# Side-chain swaps in a minibinder against a halobacterial MazG domain protein

The starting design is a 67-residue helical minibinder that sits against a mostly helical surface of its target, the NTP pyrophosphohydrolase MazG putative catalytic core domain-containing protein from Halobacteria.

Target sequence: MVLVPSDADRSGDVADRREASSVVFDRWMGKASENIDEWGVQDEETLLLAMQEELGELTQAVLEARAEGGDPARIGDELDDLGALLLQFHEAREVTQLAE

Starting binder: PSAEGYDRFIDAYIELLKSKIPDIFNDEEDPEIVELINELRRVRSSEDYLRVKRKVIEVVRRKRREQ

All structures and binding effects here are computed, and none has been tested experimentally.

The binder's first helix runs along target M29, S33, I36 and V41, and brings binder Y13, L16, L17 and K20 around target V95. From the fourth helix, binder S46 meets target F25 and D26, binder Y49 and K53 engage target E91, and binder I57 and V60 rest against target L98. Each mutant is compared with the best design so far, called the template, and every swap is in the binder.

## 1. S46P

S46P is likely neutral for binding relative to the template. Serine in the fourth helix touches target F25 and hydrogen-bonds to target D26 through both backbone and side chain. Proline keeps the F25 contact but loses the bonds, suggesting that they are dispensable in this background. Serine stays.

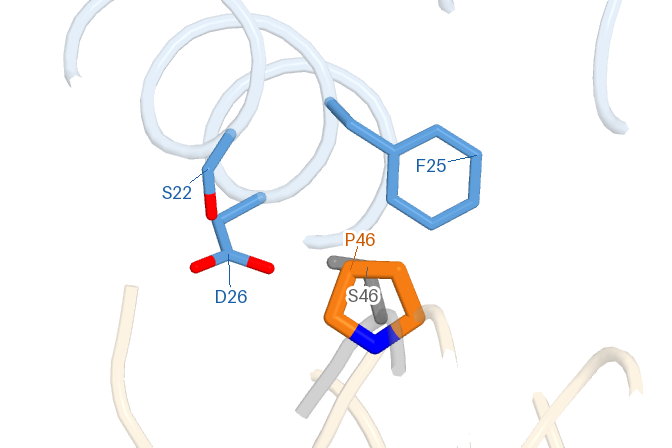
S46P, with the old side chain in gray, the new one in orange, and target S22, F25 and D26 in blue. The close-ups each come from a single predicted structure, whose polar contacts are dashed; the text goes by what most predictions agree on, which may be fewer bonds.

## 2. S2T

The S2T mutant shows essentially unchanged predicted binding. Neither side chain at this N-terminal loop position makes steady contact with the target, so the extra methyl group presumably has little to act on. The template is unchanged.

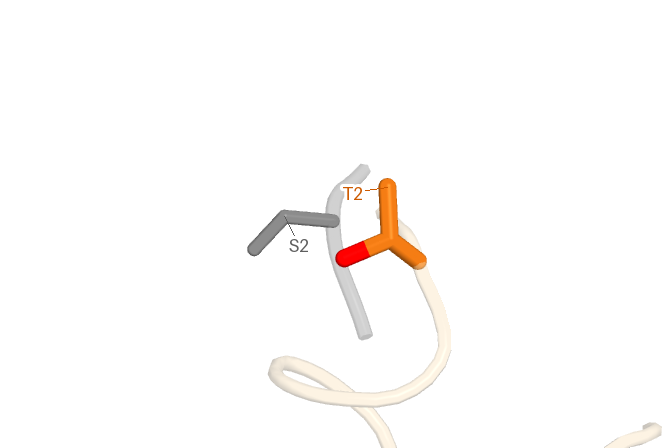
S2T, with no target residue near enough to be drawn.

## 3. N26L

N26L gives a binder that is likely on par with the template. This second-helix position has no lasting contact with the target as either asparagine or leucine. Some contacts shift elsewhere without apparent benefit, and the swap is dropped.

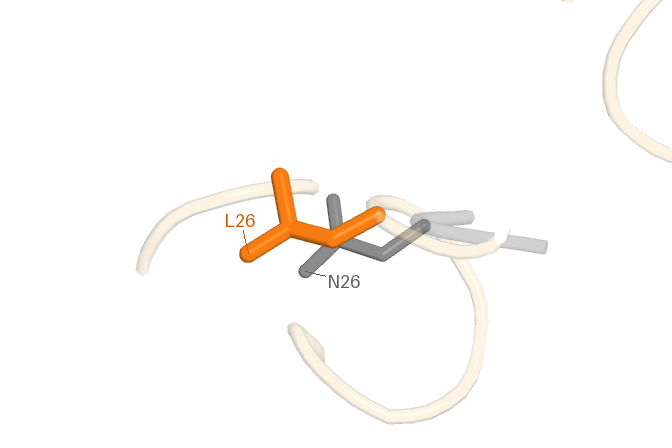
N26L, with no target residue within drawing range.

## 4. F9N

Mutant F9N behaves as an improved binder in the models. Phenylalanine in the first helix lies against target M29, A32 and E91, with a backbone hydrogen bond to target S33. Asparagine keeps only the M29 contact from that set and adds a hydrogen bond to that residue's backbone. A well-placed amide may suit this spot better than a bulky ring, even though some hydrogen bonds elsewhere disappear. F9N enters the template.

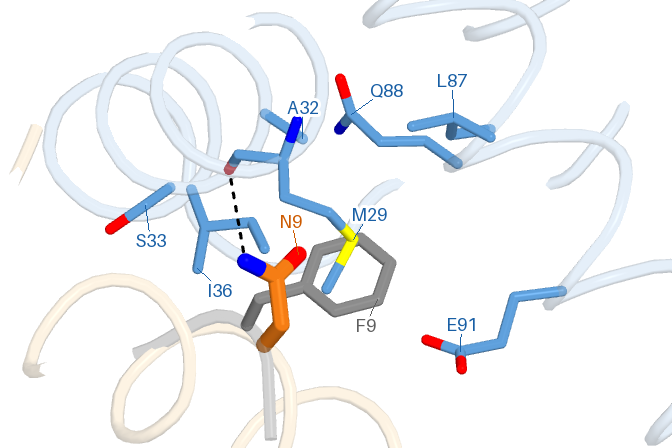
F9N among target M29, A32, S33, I36 and E91.

## 5. Y13K

Predicted affinity for Y13K is severely compromised. In the template, this first-helix tyrosine rests against target E91 and V95. With lysine, the binder cannot be placed reliably, so there are no new contacts to interpret. A positive charge near a glutamate looks attractive, but it apparently cannot replace the ring's broad packing surface.

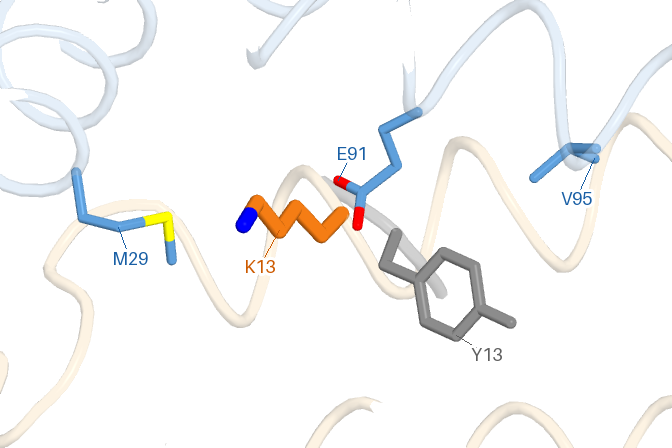
Y13K laid onto the template's pose, beside target M29, E91 and V95.

## 6. P1M

Relative to the template, P1M is likely beneficial for binding. The N-terminal proline touches only target G30, whereas methionine also reaches target M29. Binder N9 gains contact with target S33 as well. The longer, flexible nonpolar side chain probably covers this end of the site more fully. P1M is carried forward with F9N.

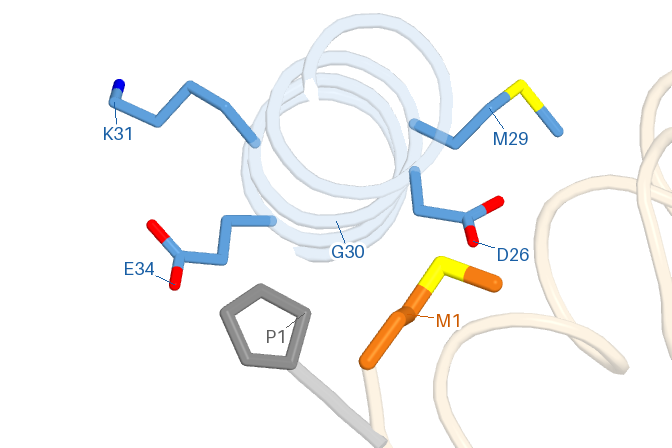
P1M near target D26, M29, G30, K31 and E34.

## 7. K20N

The K20N mutant shows reduced predicted binding. Both residues touch target V95 from the end of the first helix, so the contacts alone do not explain the decline. Lysine's long hydrocarbon stem may cover valine better than a short amide does. Lysine stays.

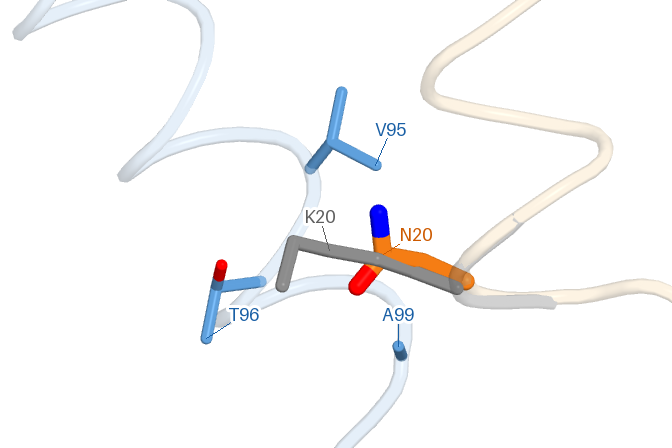
K20N beside target V95, T96 and A99.

## 8. Y13A

Y13A likely makes a far poorer binder than the template. Alanine still touches target E91 but no longer reaches target V95. Farther away, binder M1 loses target M29 and G30, and binder E15 loses target V41. Together with Y13K, this suggests that the aromatic ring helps seat the whole first helix.

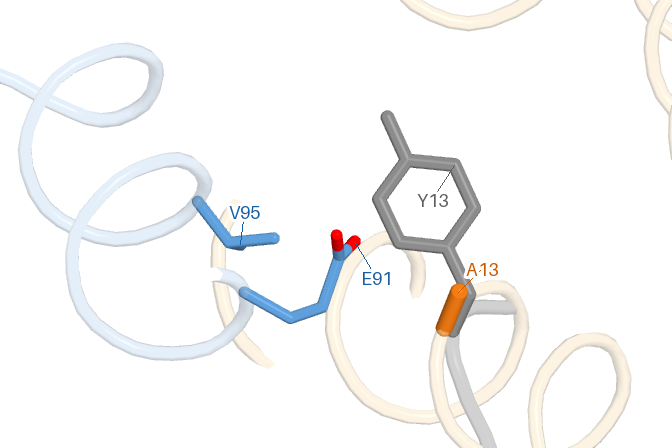
Y13A facing target E91 and V95.

## 9. L17M

Mutant L17M is modeled as a compromised binder. Leucine in the first helix contacts target V95, and methionine keeps that contact while extending to target L98. Meanwhile, binder E15 loses touch with target V41. The added reach may not repay the greater flexibility and altered fit, and leucine is retained.

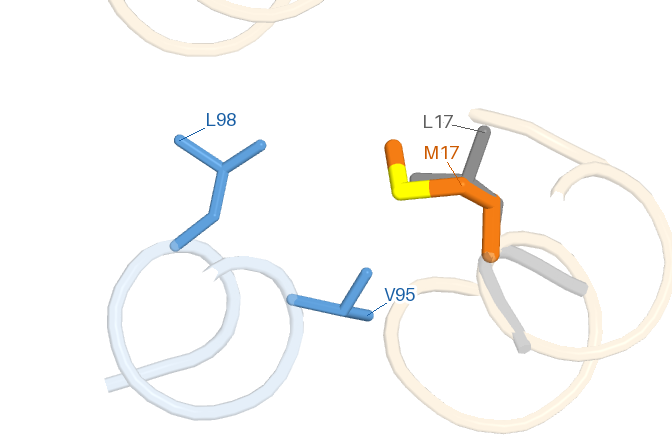
L17M alongside target V95 and L98.

## 10. A12S

Expected affinity for A12S is reduced. Alanine and serine both sit against target I36 from the first helix, so no lost contact accounts for this. Plausibly, a hydroxyl is a poor partner for isoleucine, and serine also favors helices less than alanine does. The swap is discarded.

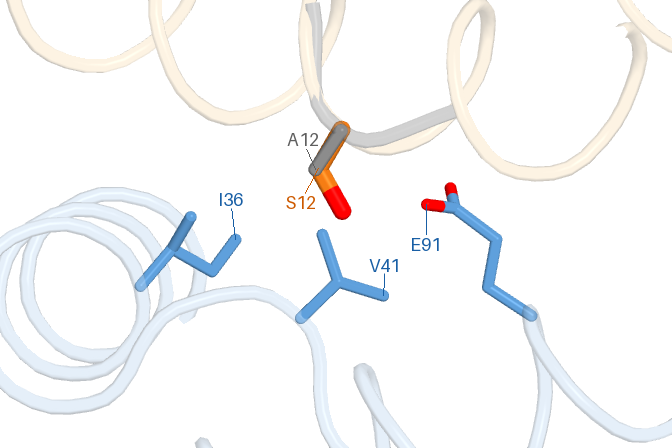
A12S with target I36, V41 and E91.

## 11. K20T

K20T is likely detrimental to binding compared with the template. Threonine preserves lysine's contact with target V95, as asparagine does, which again leaves the cause uncertain. Both replacements are shorter and uncharged, so either reach or charge could matter.

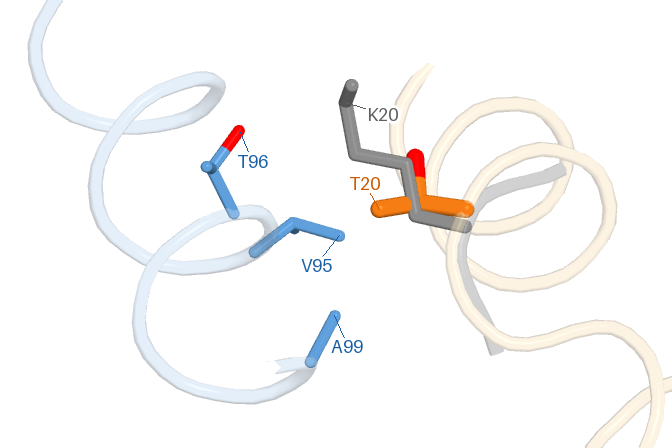
K20T next to target V95, T96 and A99.

## 12. L16N

The L16N mutant shows sharply reduced binding in the predictions. From the first helix, leucine spans target V41, in a loop, and target V95, in a helix. Asparagine touches only V95, and binder E15 also loses target V41. A short polar side chain seems ill suited to bridging these valines.

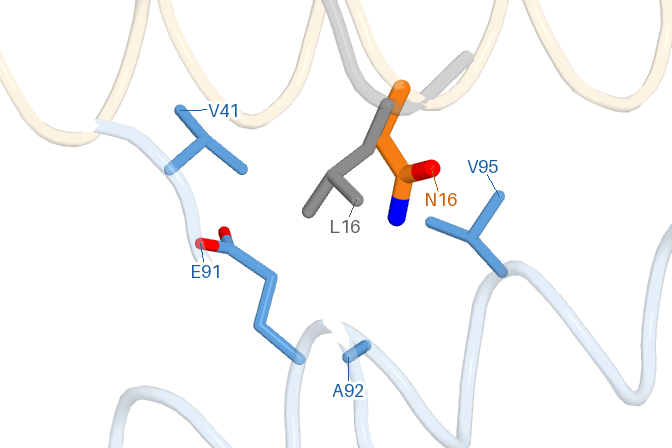
L16N among target V41, E91, A92 and V95.

## 13. R8I

R8I likely yields a better binder than the template. Arginine in the first helix forms a salt bridge with target D37, while isoleucine nestles against target S33, I36 and D37. Elsewhere, binder S46 regains a hydrogen bond to target D26, and binder Y6 loses contact with target M29. Surface salt bridges often contribute little because water competes for the charges, so broader packing may be worth more here. R8I joins F9N and P1M in the template.

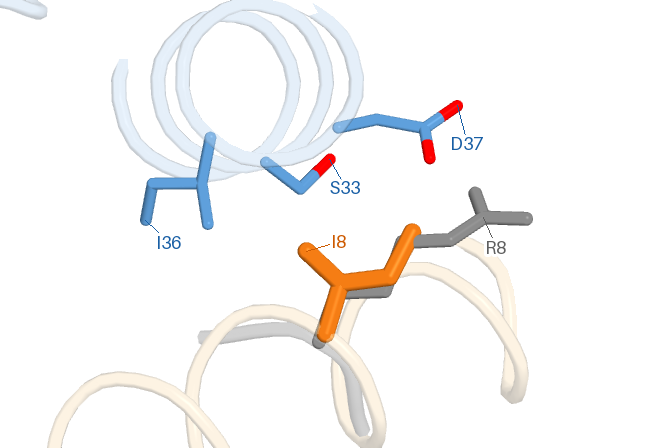
R8I against target S33, I36 and D37.

## 14. K53M

Mutant K53M is predicted to be a severely compromised binder. Lysine in the fourth helix lies against target E91 and forms salt bridges with target E91 and E94. With methionine, no dependable binding arrangement emerges. Since methionine offers similar bulk without the charge, these salt bridges appear to matter far more than the one given up in R8I.

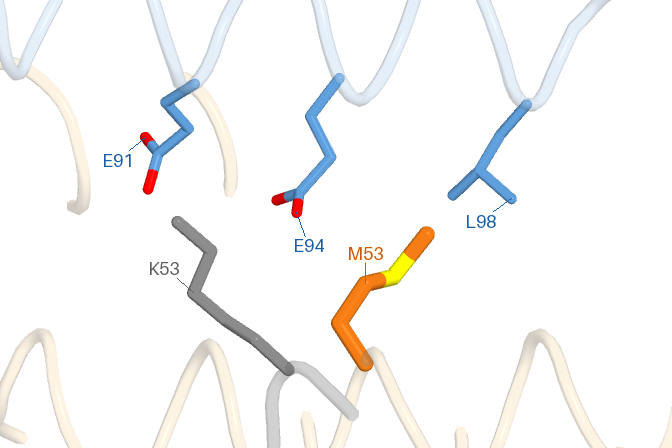
K53M overlaid on the template's pose, with target E91, E94 and L98.

## 15. K20L

Computed affinity for K20L is greatly reduced. Lysine contacts target V95, but the leucine mutant adopts a different pose in which the new side chain meets target E45 and L49. A nonpolar residue here may encourage a competing placement. With asparagine and threonine also faring worse, lysine's combination of length and charge seems the best fit among those tried.

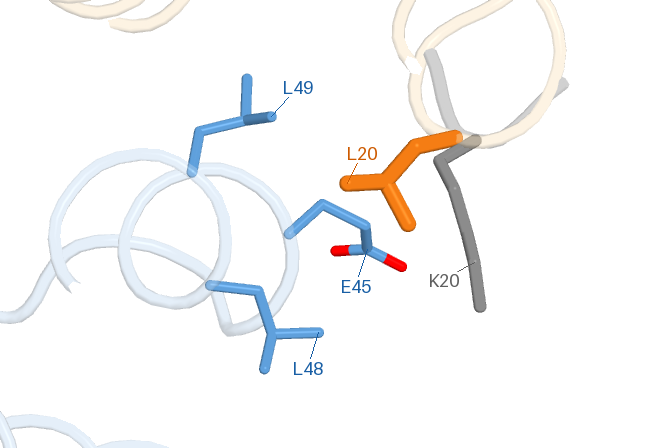
K20L with the template laid onto the mutant's pose, near target E45, L48 and L49.

## 16. L16Y

L16Y is likely very detrimental to binding relative to the template. Tyrosine retains leucine's contacts with target V41 and V95 and adds target A92. Along the helix, binder N9 gains hydrogen bonds to target S33 and D37, but binder I8 loses target S33 and I36, and binder M1 loses target G30. The larger ring may shift the helix out of its seat. Read with L16N, this points to a need for a medium-sized nonpolar residue.

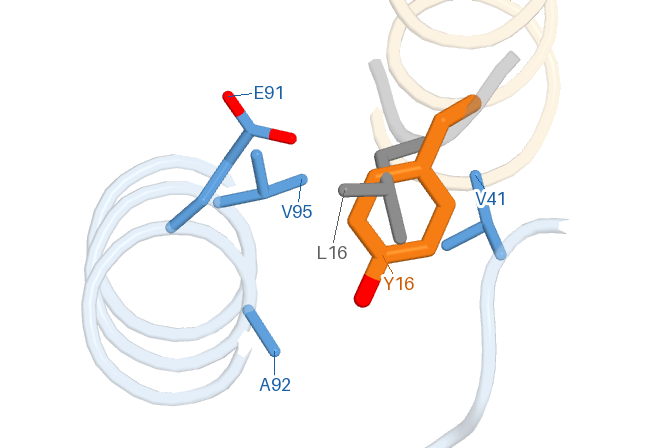
L16Y surrounded by target V41, E91, A92 and V95.

## 17. S46T

The S46T mutant shows much weaker predicted binding. Like serine, threonine touches target F25 and hydrogen-bonds to target D26, so the local contacts offer no explanation. Elsewhere, binder M1 loses target M29 and G30, binder I8 trades target S33 for M29, and binder N9 gains hydrogen bonds to target S33 and D37. Threonine's branching may nudge the binder aside, although proline's neutral result in an earlier template argues against a simple size limit. Serine is kept.

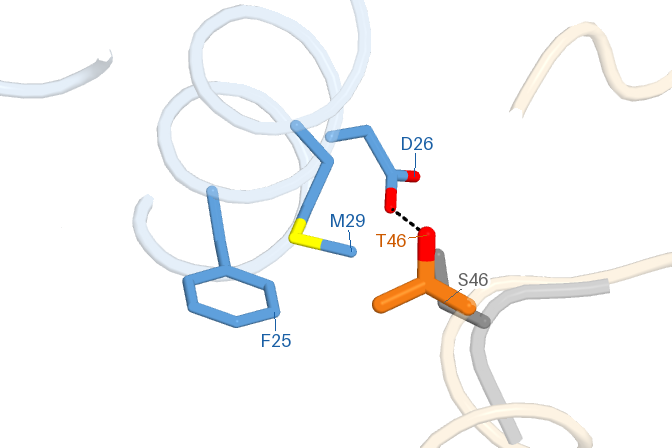
S46T beside target F25, D26 and M29.

## The best design and what this target wants

The best design combines P1M, R8I and F9N. It is predicted to bind far better than the start, and its interface is modeled with confidence.

Final binder: MSAEGYDINIDAYIELLKSKIPDIFNDEEDPEIVELINELRRVRSSEDYLRVKRKVIEVVRRKRREQ

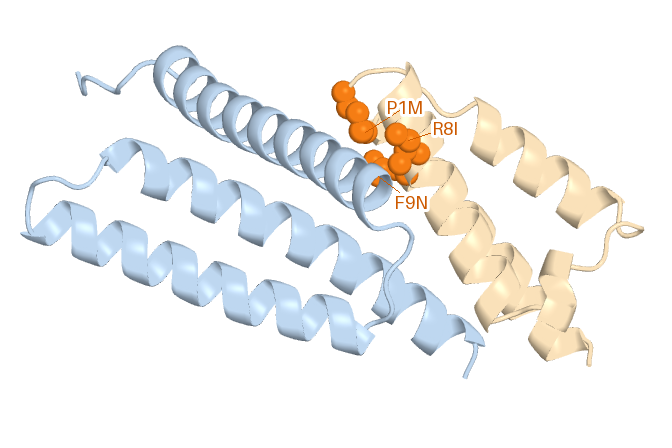
The final complex, with the target in pale blue, the binder in pale orange, and side chains that differ from the start as orange spheres.

The predictions favor close nonpolar packing over target I36, V41 and V95. On the binder, that means a small alanine at 12, an aromatic tyrosine at 13, and leucines at 16 and 17, with a long lysine at 20. Along target M29 to D37, they favor methionine at binder position 1, isoleucine at 8, and asparagine at 9, which in the final model hydrogen-bonds to the backbone of target M29 and S33.

On the fourth helix, the models favor a positive charge at binder position 53, facing target E91 and E94, and serine over threonine at binder position 46. Binder I21, Y49, I57 and V60 also line the interface, but no swap tests them.

The predictions argue against removing the ring at binder position 13, neutralizing 53, putting a short polar or bulky aromatic residue at 16, or shortening the lysine at 20. Even conservative swaps at 12, 17 and 46 can cost predicted affinity, and an added contact helps little if the rest of the binder fits less well.